The starting design was a 67-residue minibinder of three helices, modelled against 5-formyltetrahydrofolate cyclo-ligase from Phascolarctobacterium.

Target sequence: MKKQQLRKELKSLRNQLSRDQVDRWSKEICANIMLSPQYRQADVIFGYLAFGNEPNIDIVLEQARLAGKTVCVPQIISETEICAVRFEGFGQLSLDRYGIRSVSGTDVVINPHEIALVLVPGVGFAKNGNRIGMGAGYYDRFLAQVDKAVLMGVTYNALLCSKIPVDYYDKPVQYLVTETNVTLCE

Starting binder sequence: MASEAEEEENRRILQILIDLYWAAQDAGDPEAAARARRRIIVFFLYMISGGSDSPDAQEFIEELARQ

The two are predicted to dock like this:
């Protein structure tokens, strides 16, 4: 199966989730993240600002910041590249031209080598840690720069696949968090 | 002797678990409610035992990760 075809099918499944399911499962996911040793040990966390029916990890971002951890989120710097910018709270966000939340004002760029935990979004994941994203390769290019971070894929059980075709440069995650648990990838 | 910052963080986490319990009850989801109730109990014991400074901290964290 081609990667593009699988991506379209998984997006369709995700779009079918009700707002109630997304909200409830996102809170379970956030609890599972915050109770995990990987989160509790991390001083610098790279997360994401959820869009659409993505698992919403806003609770994790805010609680980590309040706990004194450095929290960063992606900022698009070109058609193909992102950097990590420090998250200063939800009052410092604006919408970009696609309607996606982003950090506004003067950005504090975080050195990728300082990141201890990456909460990795995706359209689908396999239990072996392979993943499929939105297509532009932003995360794979960025993840090549993180050399000591734990990679934790954030997904719903409904979007787990038996296998995901991967390209040469695709980097799998080490852990998966779902609404039920955190597991080490096979 | 967990720090004041850690204690405040743990109270917020406990509240999230309590909210999950009531959400599961409202949704009529007894498995989710039971999972949240178990986690509330274990996490509360972790907090009153000293949190990360507890001699049993690792056992609590492992129990919280268990289904």
């Amino acid at each position: 199966m081609k990667k593009q075809q699988l991506r379209k099918e998984l997006k369709s499944l995700r779009n079918q989730l009700s707002r109630d399911q997304v909200d409830r499962w996102s809170k379970e996911i956030c609890a599972n993240i915050m109770l995990s040793p990987q989160y509790r040990q991390a001083d610098v966390i790279f997360g994401y600002l959820a869009f659409g029916n993505e698992p919403n990890i806003d609770i994790v971002l805010e609680q980590a910041r309040l706990a004194g951890k450095t929290v960063c989120v992606p900022q698009i710097i070109s058609e193909t590249e992102i950097c990590a910018v420090r998250f200063e709270g939800f009052g410092q966000l604006s919408l970009d031209r696609y309607g996606i939340r982003s950090v506004s004002g003067t950005d504090v760029v975080i050195n990728p080598h300082e990141i201890a935990l990456v909460l990795v979004p995706g359209v689908g994941f396999a239990k072996n840690g392979n993943r499929i994203g939105m297509g532009a390769g932003y995360y794979d290019r960025f993840l090549a720069q993180v050399d000591k971070a734990v990679l934790m894929g954030v997904t719903y059980n409904a979007l787990l696949c038996s296998k995901i075709p991967v390209d040469y440069y695709d980097k799998p995650v080490q852990y998966l968090v779902t609404e039920t648990n955190v597991t080490l990838c096979e | 002797m967990a720090s004041e910052a850690e204690e405040e963080e743990n109270r917020r986490i406990l509240q999230i678990l309590i909210d999950l319990y009531w959400a599961a009850q409202d949704a009529g989801d007894p498995e989710a409610a039971a999972r949240a109730r178990r986690r509330i109990i274990v996490f509360f014991l972790y907090m009153i035992s000293g949190g990360s400074d507890s001699p049993d901290a690792q056992e609590f964290i492992e129990e919280l990760a268990r289904q």

All structures and binding outcomes described here were computed, not measured.

On binder helix 1, Glu9 lay against target Ala67, Asn10 hydrogen-bonded to target Arg40, and Arg12 hydrogen-bonded to target Gln63 while touching target Leu66. Binder Ile13 covered target Met34 and Leu35, and binder Leu20 met target Lys27 and Glu28. In the following loop, Asp29 formed a salt bridge with target Arg24.

On binder helix 2, Arg35 paired with target Glu28, Arg39 hydrogen-bonded to target Asn32, Phe43 rested on target Leu35, and Tyr46 hydrogen-bonded to target Arg40. Ile61 in binder helix 3 touched target Pro37, and the terminal Gln67 reached target Thr180 and Asn181.

## Positions 13 and 35

Glutamine in place of Ile13 and lysine in place of Arg35, applied to the starting binder, yielded a looser predicted binder. The pose changed, and both the nonpolar contact with target Met34 and Leu35 and the salt bridge to target Glu28 disappeared. Keeping a positive charge did not preserve that bridge, although either substitution could have displaced the binder.

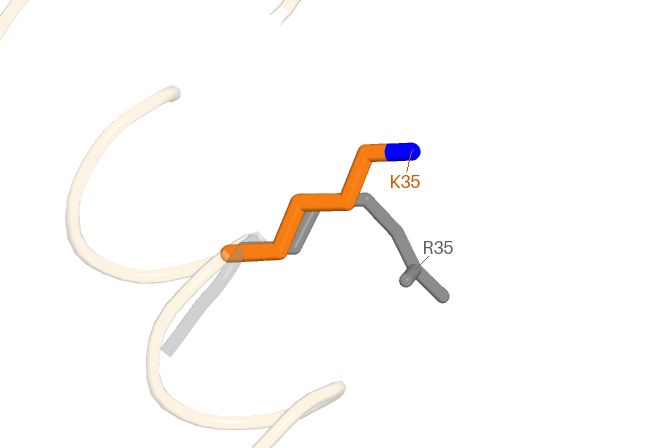
Lysine (orange) in place of binder Arg35 (gray), with the old binder laid onto the new pose and no target residue, otherwise blue, near enough to draw. Each close-up shows one of several predicted models, with close polar atoms joined by dashes; the text follows the consensus of the predictions, so the two can differ.

## Positions 35 and 46

With isoleucine in place of binder Arg35 and tryptophan in place of Tyr46, predicted binding weakened greatly relative to the start. No reliable pose emerged. Isoleucine cannot form a salt bridge with target Glu28, and tryptophan lacks the hydroxyl that probably bonded to target Arg40, so either loss may have mattered.

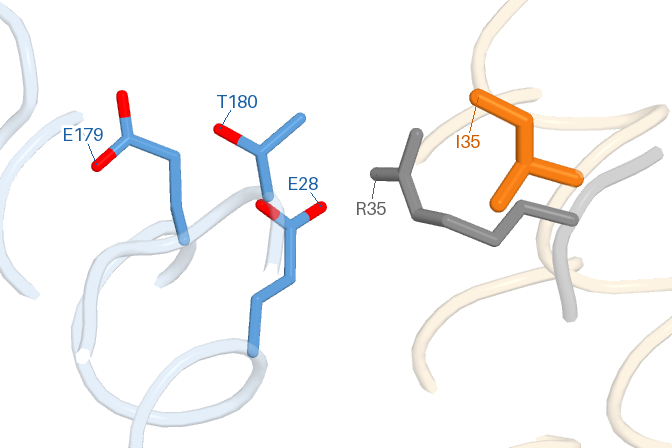
Isoleucine in place of binder Arg35, with target Glu28, Glu179 and Thr180.

## Positions 9 and 10

Taken together, isoleucine in place of binder Glu9 and aspartate in place of Asn10 appeared to disfavor predicted binding. The original residues had met target Ala67 and Arg40, respectively. Aspartate might have been expected to suit an arginine partner, but the variant's placement was too uncertain for contacts to explain the result.

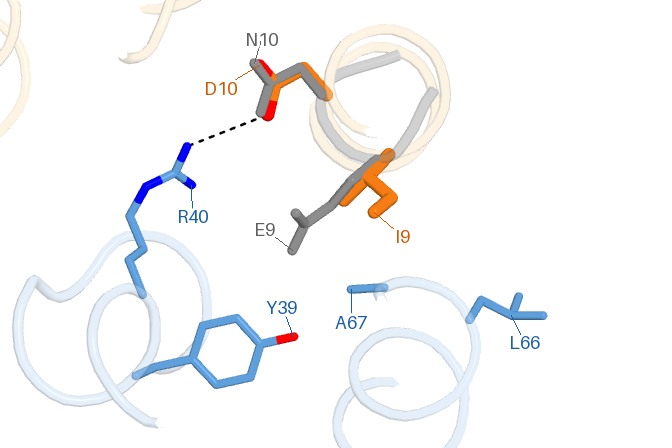
Isoleucine and aspartate in place of binder Glu9 and Asn10, with target Tyr39, Arg40, Leu66 and Ala67.

## Positions 12 and 61

Aspartate in place of binder Arg12 and valine in place of Ile61 yielded a looser predicted binder than the start. The pose shifted, the shorter side chains left target Gln63, Leu66 and Pro37, and binder Gln67 came away from target Asn181. Insufficient reach was a plausible cause.

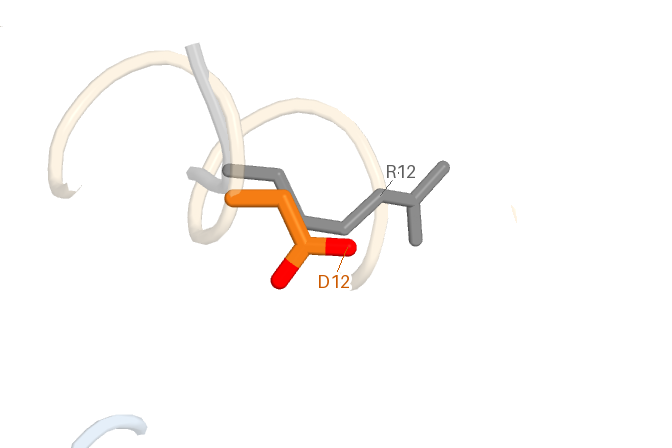
Aspartate in place of binder Arg12, with the old binder laid onto the new pose.

## Positions 20 and 23

With valine in place of binder Leu20 and aspartate in place of Ala23, predicted binding improved greatly. Valine stayed against target Lys27 and Glu28, while aspartate formed a salt bridge with that lysine where alanine had made no lasting contact. Binder Ile16 gained contact with target Gln63, and binder Leu17 and Leu64 with target Leu35, whereas binder Ile61 and Gln67 left target Pro37 and Asn181.

The new charge pair probably helped, and the smaller valine may have let helix 1 settle closer, but neither was tested alone. This variant became the current lead.

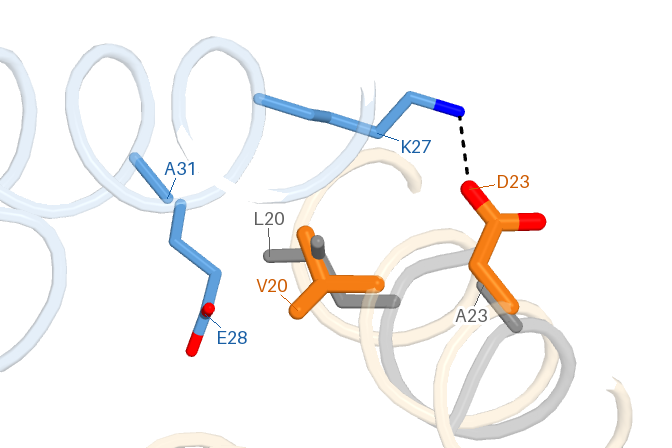
Valine and aspartate in place of binder Leu20 and Ala23, with target Lys27, Glu28 and Ala31.

## Positions 43 and 46

Histidine in place of binder Phe43, combined with asparagine in place of Tyr46, appeared to disfavor predicted binding strongly. The binder sat differently, and these positions no longer engaged target Leu35 and Arg40. Histidine was probably a poorer partner for the nonpolar leucine, and asparagine may have been too short to replace tyrosine.

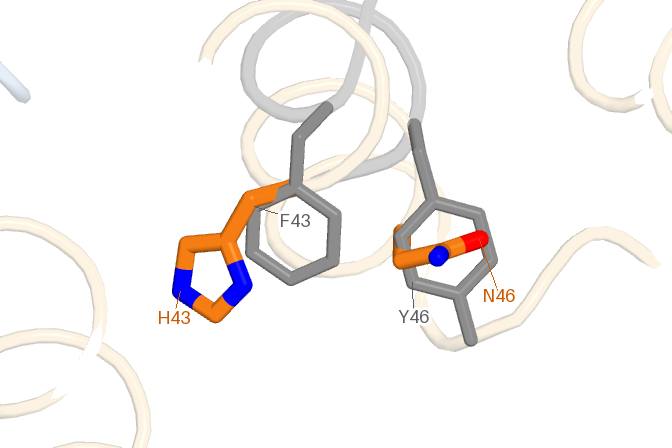
Histidine and asparagine in place of binder Phe43 and Tyr46, with the old binder laid onto the new pose.

## Positions 30 and 36

Arginine in place of binder Pro30 and glycine in place of Ala36 yielded a tighter predicted binder than the current lead. Neither helix 2 position held a target contact before or after, suggesting an indirect effect such as a small adjustment of the helix.

Binder Leu17 now touched target Ala31, and binder Arg39 lay against target Glu28. Binder Arg35 gained a hydrogen bond to the backbone of target Glu179. In exchange, binder Asn10 and Arg39 lost hydrogen bonds to target Arg40 and the target Thr180 backbone, respectively, and binder Leu64 left target Leu35. Both substitutions were carried forward in the new lead.

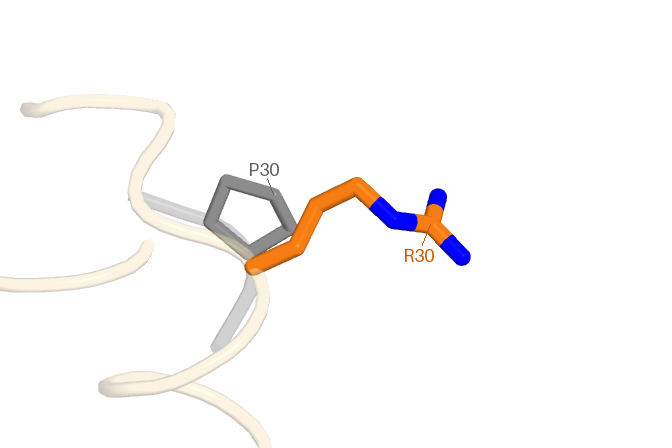
Arginine in place of binder Pro30, with no target residue near enough to draw.

## Positions 15 and 16

With glutamate in place of binder Gln15 and histidine in place of Ile16, predicted binding weakened greatly. Ile16 had nestled against target Met34, Ile59 and Gln63, whereas histidine found no stable partner in the altered pose. Position 15 stayed off the interface, making polarity at this largely nonpolar patch the likelier cause.

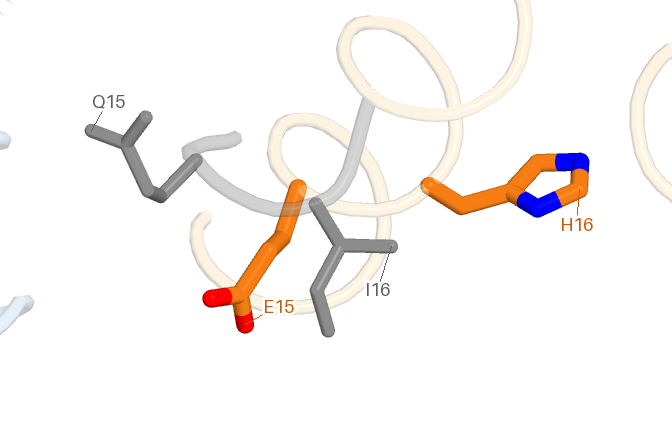
Glutamate and histidine in place of binder Gln15 and Ile16, with the old binder laid onto the new pose.

## Positions 1 and 16

Histidine in place of both Met1 and Ile16 of the binder appeared to disfavor predicted binding strongly. The variant could not be placed reliably. Met1 had not engaged the target, so this further loss with His16 strengthened the inference that the patch at target Met34 and Ile59 needed a nonpolar partner.

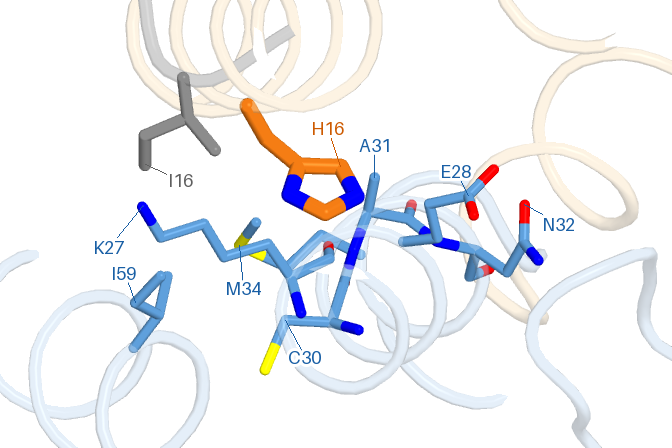
Histidine in place of binder Ile16, laid onto the earlier pose, with target residues including Ala31, Met34 and Ile59.

## Positions 18 and 19

Phenylalanine in place of binder Ile18 and glutamate in place of Asp19 yielded a binder predicted to be roughly equivalent to the current lead. Neither helix 1 position engaged the target in either design, which probably explained the tolerance. The pair was not kept.

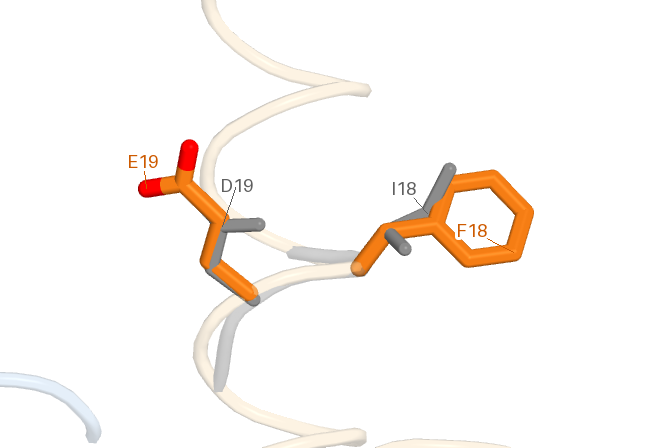
Phenylalanine and glutamate in place of binder Ile18 and Asp19.

## Positions 20 and 39

With isoleucine in place of binder Val20 and leucine in place of Arg39, predicted binding weakened greatly. Arg39 had formed a salt bridge with target Glu28, leaned on target Leu35, and hydrogen-bonded to target Asn32 and the target Glu179 backbone. Both positions lost their contacts in a changed pose. Leucine could not supply those polar interactions, though added bulk at position 20 may also have contributed.

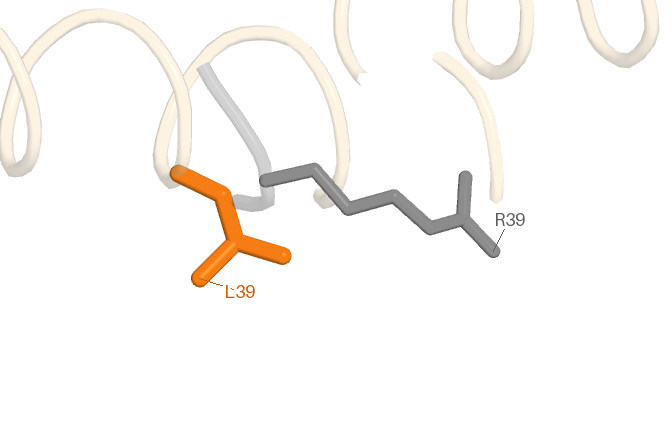
Leucine in place of binder Arg39, with the old binder laid onto the new pose.

## Positions 32 and 39

Lysine in place of both Ala32 and Arg39 of the binder appeared to disfavor predicted binding strongly. Lys32 formed a salt bridge with target Glu28, which alanine had only grazed, but Lys39 kept just the bond to target Asn32. Binder Arg35 lost its own bridge to target Glu28, and binder Leu17 and Ala27 left target Ala31 and Arg24.

Gains elsewhere, including contacts with target Arg40 and Pro37, did not compensate. Lysine's amine probably could not serve several partners as arginine's broad guanidinium group had.

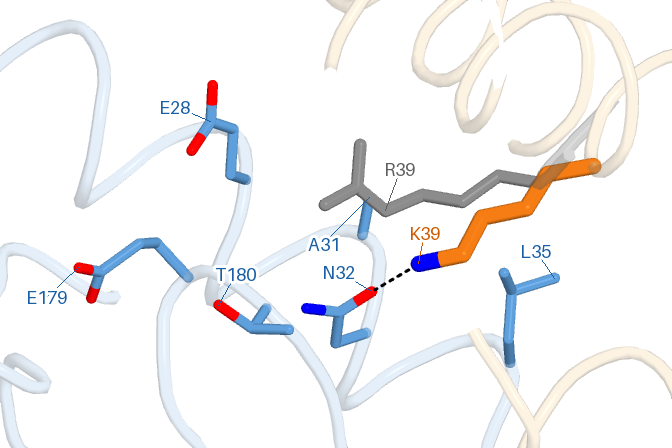
Lysine in place of binder Arg39, with target residues including Glu28, Asn32, Leu35 and Glu179.

## Positions 22 and 49

Glutamine in place of binder Trp22 and phenylalanine in place of Ser49 yielded a predicted binder comparable to the current lead. Despite large changes in size and polarity, both positions remained without a persistent target contact. The lead was unchanged.

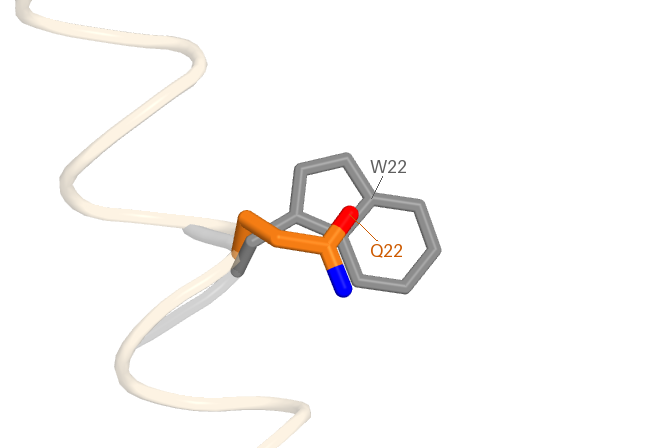
Glutamine in place of binder Trp22.

## Positions 9 and 32

With tyrosine in place of binder Glu9 and leucine in place of Ala32, predicted binding weakened greatly. Position 9 traded target Ala67 for target Met34, Tyr39 and Arg40, hydrogen-bonding to the methionine's backbone, while Leu32 met target Arg24.

In the shifted pose, binder Glu6 paired with target Arg40, and binder Ile13 covered target Met34 and Leu35. However, binder Arg12 left target Leu66, and binder Ile16 left target Met34 and Gln63. The larger side chains may have gained contacts at the expense of more valuable ones.

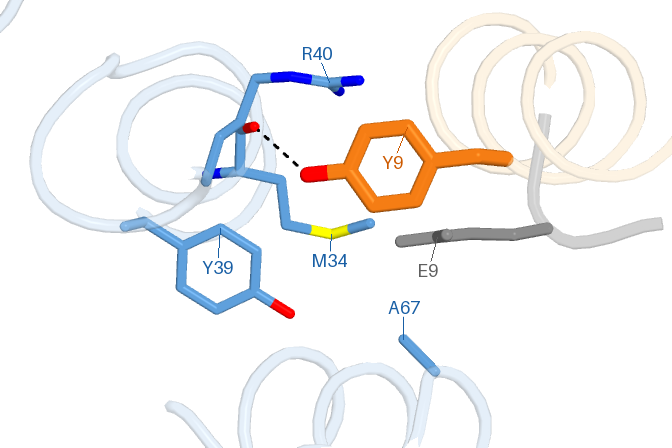
Tyrosine in place of binder Glu9, with target Met34, Tyr39, Arg40 and Ala67.

## Positions 66 and 67

Taken together, glutamine in place of binder Arg66 and leucine in place of Gln67 appeared neutral for predicted binding. Only a marginal contact between Arg66 and target Asn181 and Val182 was lost, suggesting that the binder's C-terminal end contributed little. Neither substitution was retained.

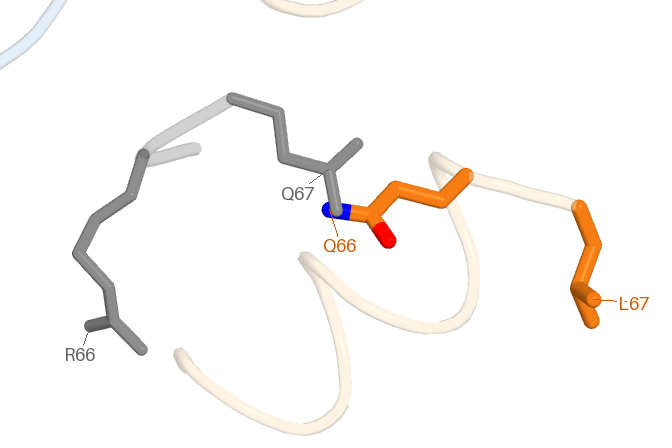
Glutamine and leucine in place of binder Arg66 and Gln67, with the old binder laid onto the new pose.

## Positions 39 and 67

Glutamate in place of binder Arg39 and methionine in place of Gln67 yielded a far looser predicted binder. The pose changed and the network around position 39 vanished. Position 67 stayed clear of the target and had tolerated leucine, so the likelier cause was the loss of arginine, perhaps compounded by repulsion from target Glu28.

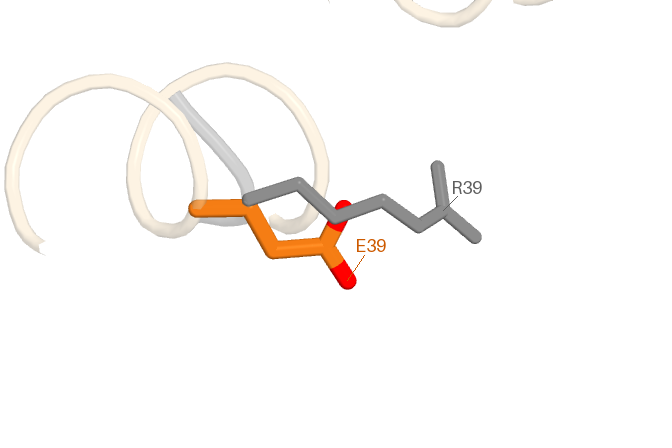
Glutamate in place of binder Arg39, with the old binder laid onto the new pose.

## The best design and the target's preferences

The best design carried Val20, Asp23, Arg30 and Gly36. It had a confidently modelled interface and was predicted to bind far better than the start.

Final binder sequence: MASEAEEEENRRILQILIDVYWDAQDAGDREAAARGRRRIIVFFLYMISGGSDSPDAQEFIEELARQ

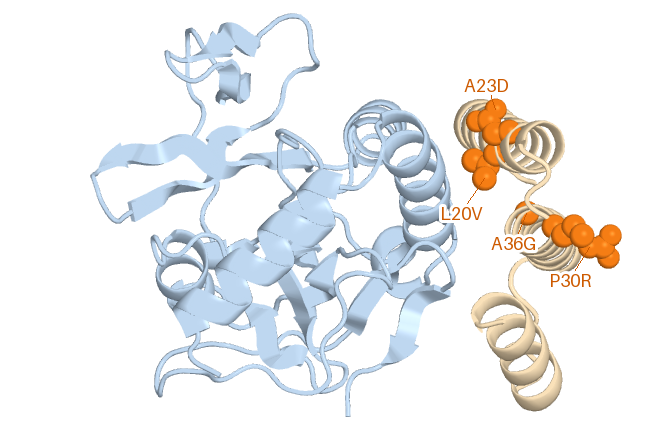
The final complex, with the target pale blue, the binder pale orange and the side chains that differ from the start as orange spheres.

The predictions favored a nonpolar center, with binder Ile16 on target Met34 and Ile59, and binder Leu17 and Phe43 on target Leu35. Beside it, they favored arginines at binder positions 35 and 39, pairing with target Glu28 and bonding to the target Glu179 backbone. Along helix 1, they favored the long Arg12 at target Gln63 and Leu66, and a compact Val20 together with an acidic Asp23 at target Lys27.

Because substitutions came in pairs, these individual roles remained inferences. Predicted binding fell in variants that replaced an interface arginine, put histidine in the nonpolar center, enlarged binder Ala32, or altered binder Glu9 or Tyr46. The predictions also argued against adding contacts at the cost of those made by binder Ile16 or the helix 2 arginines.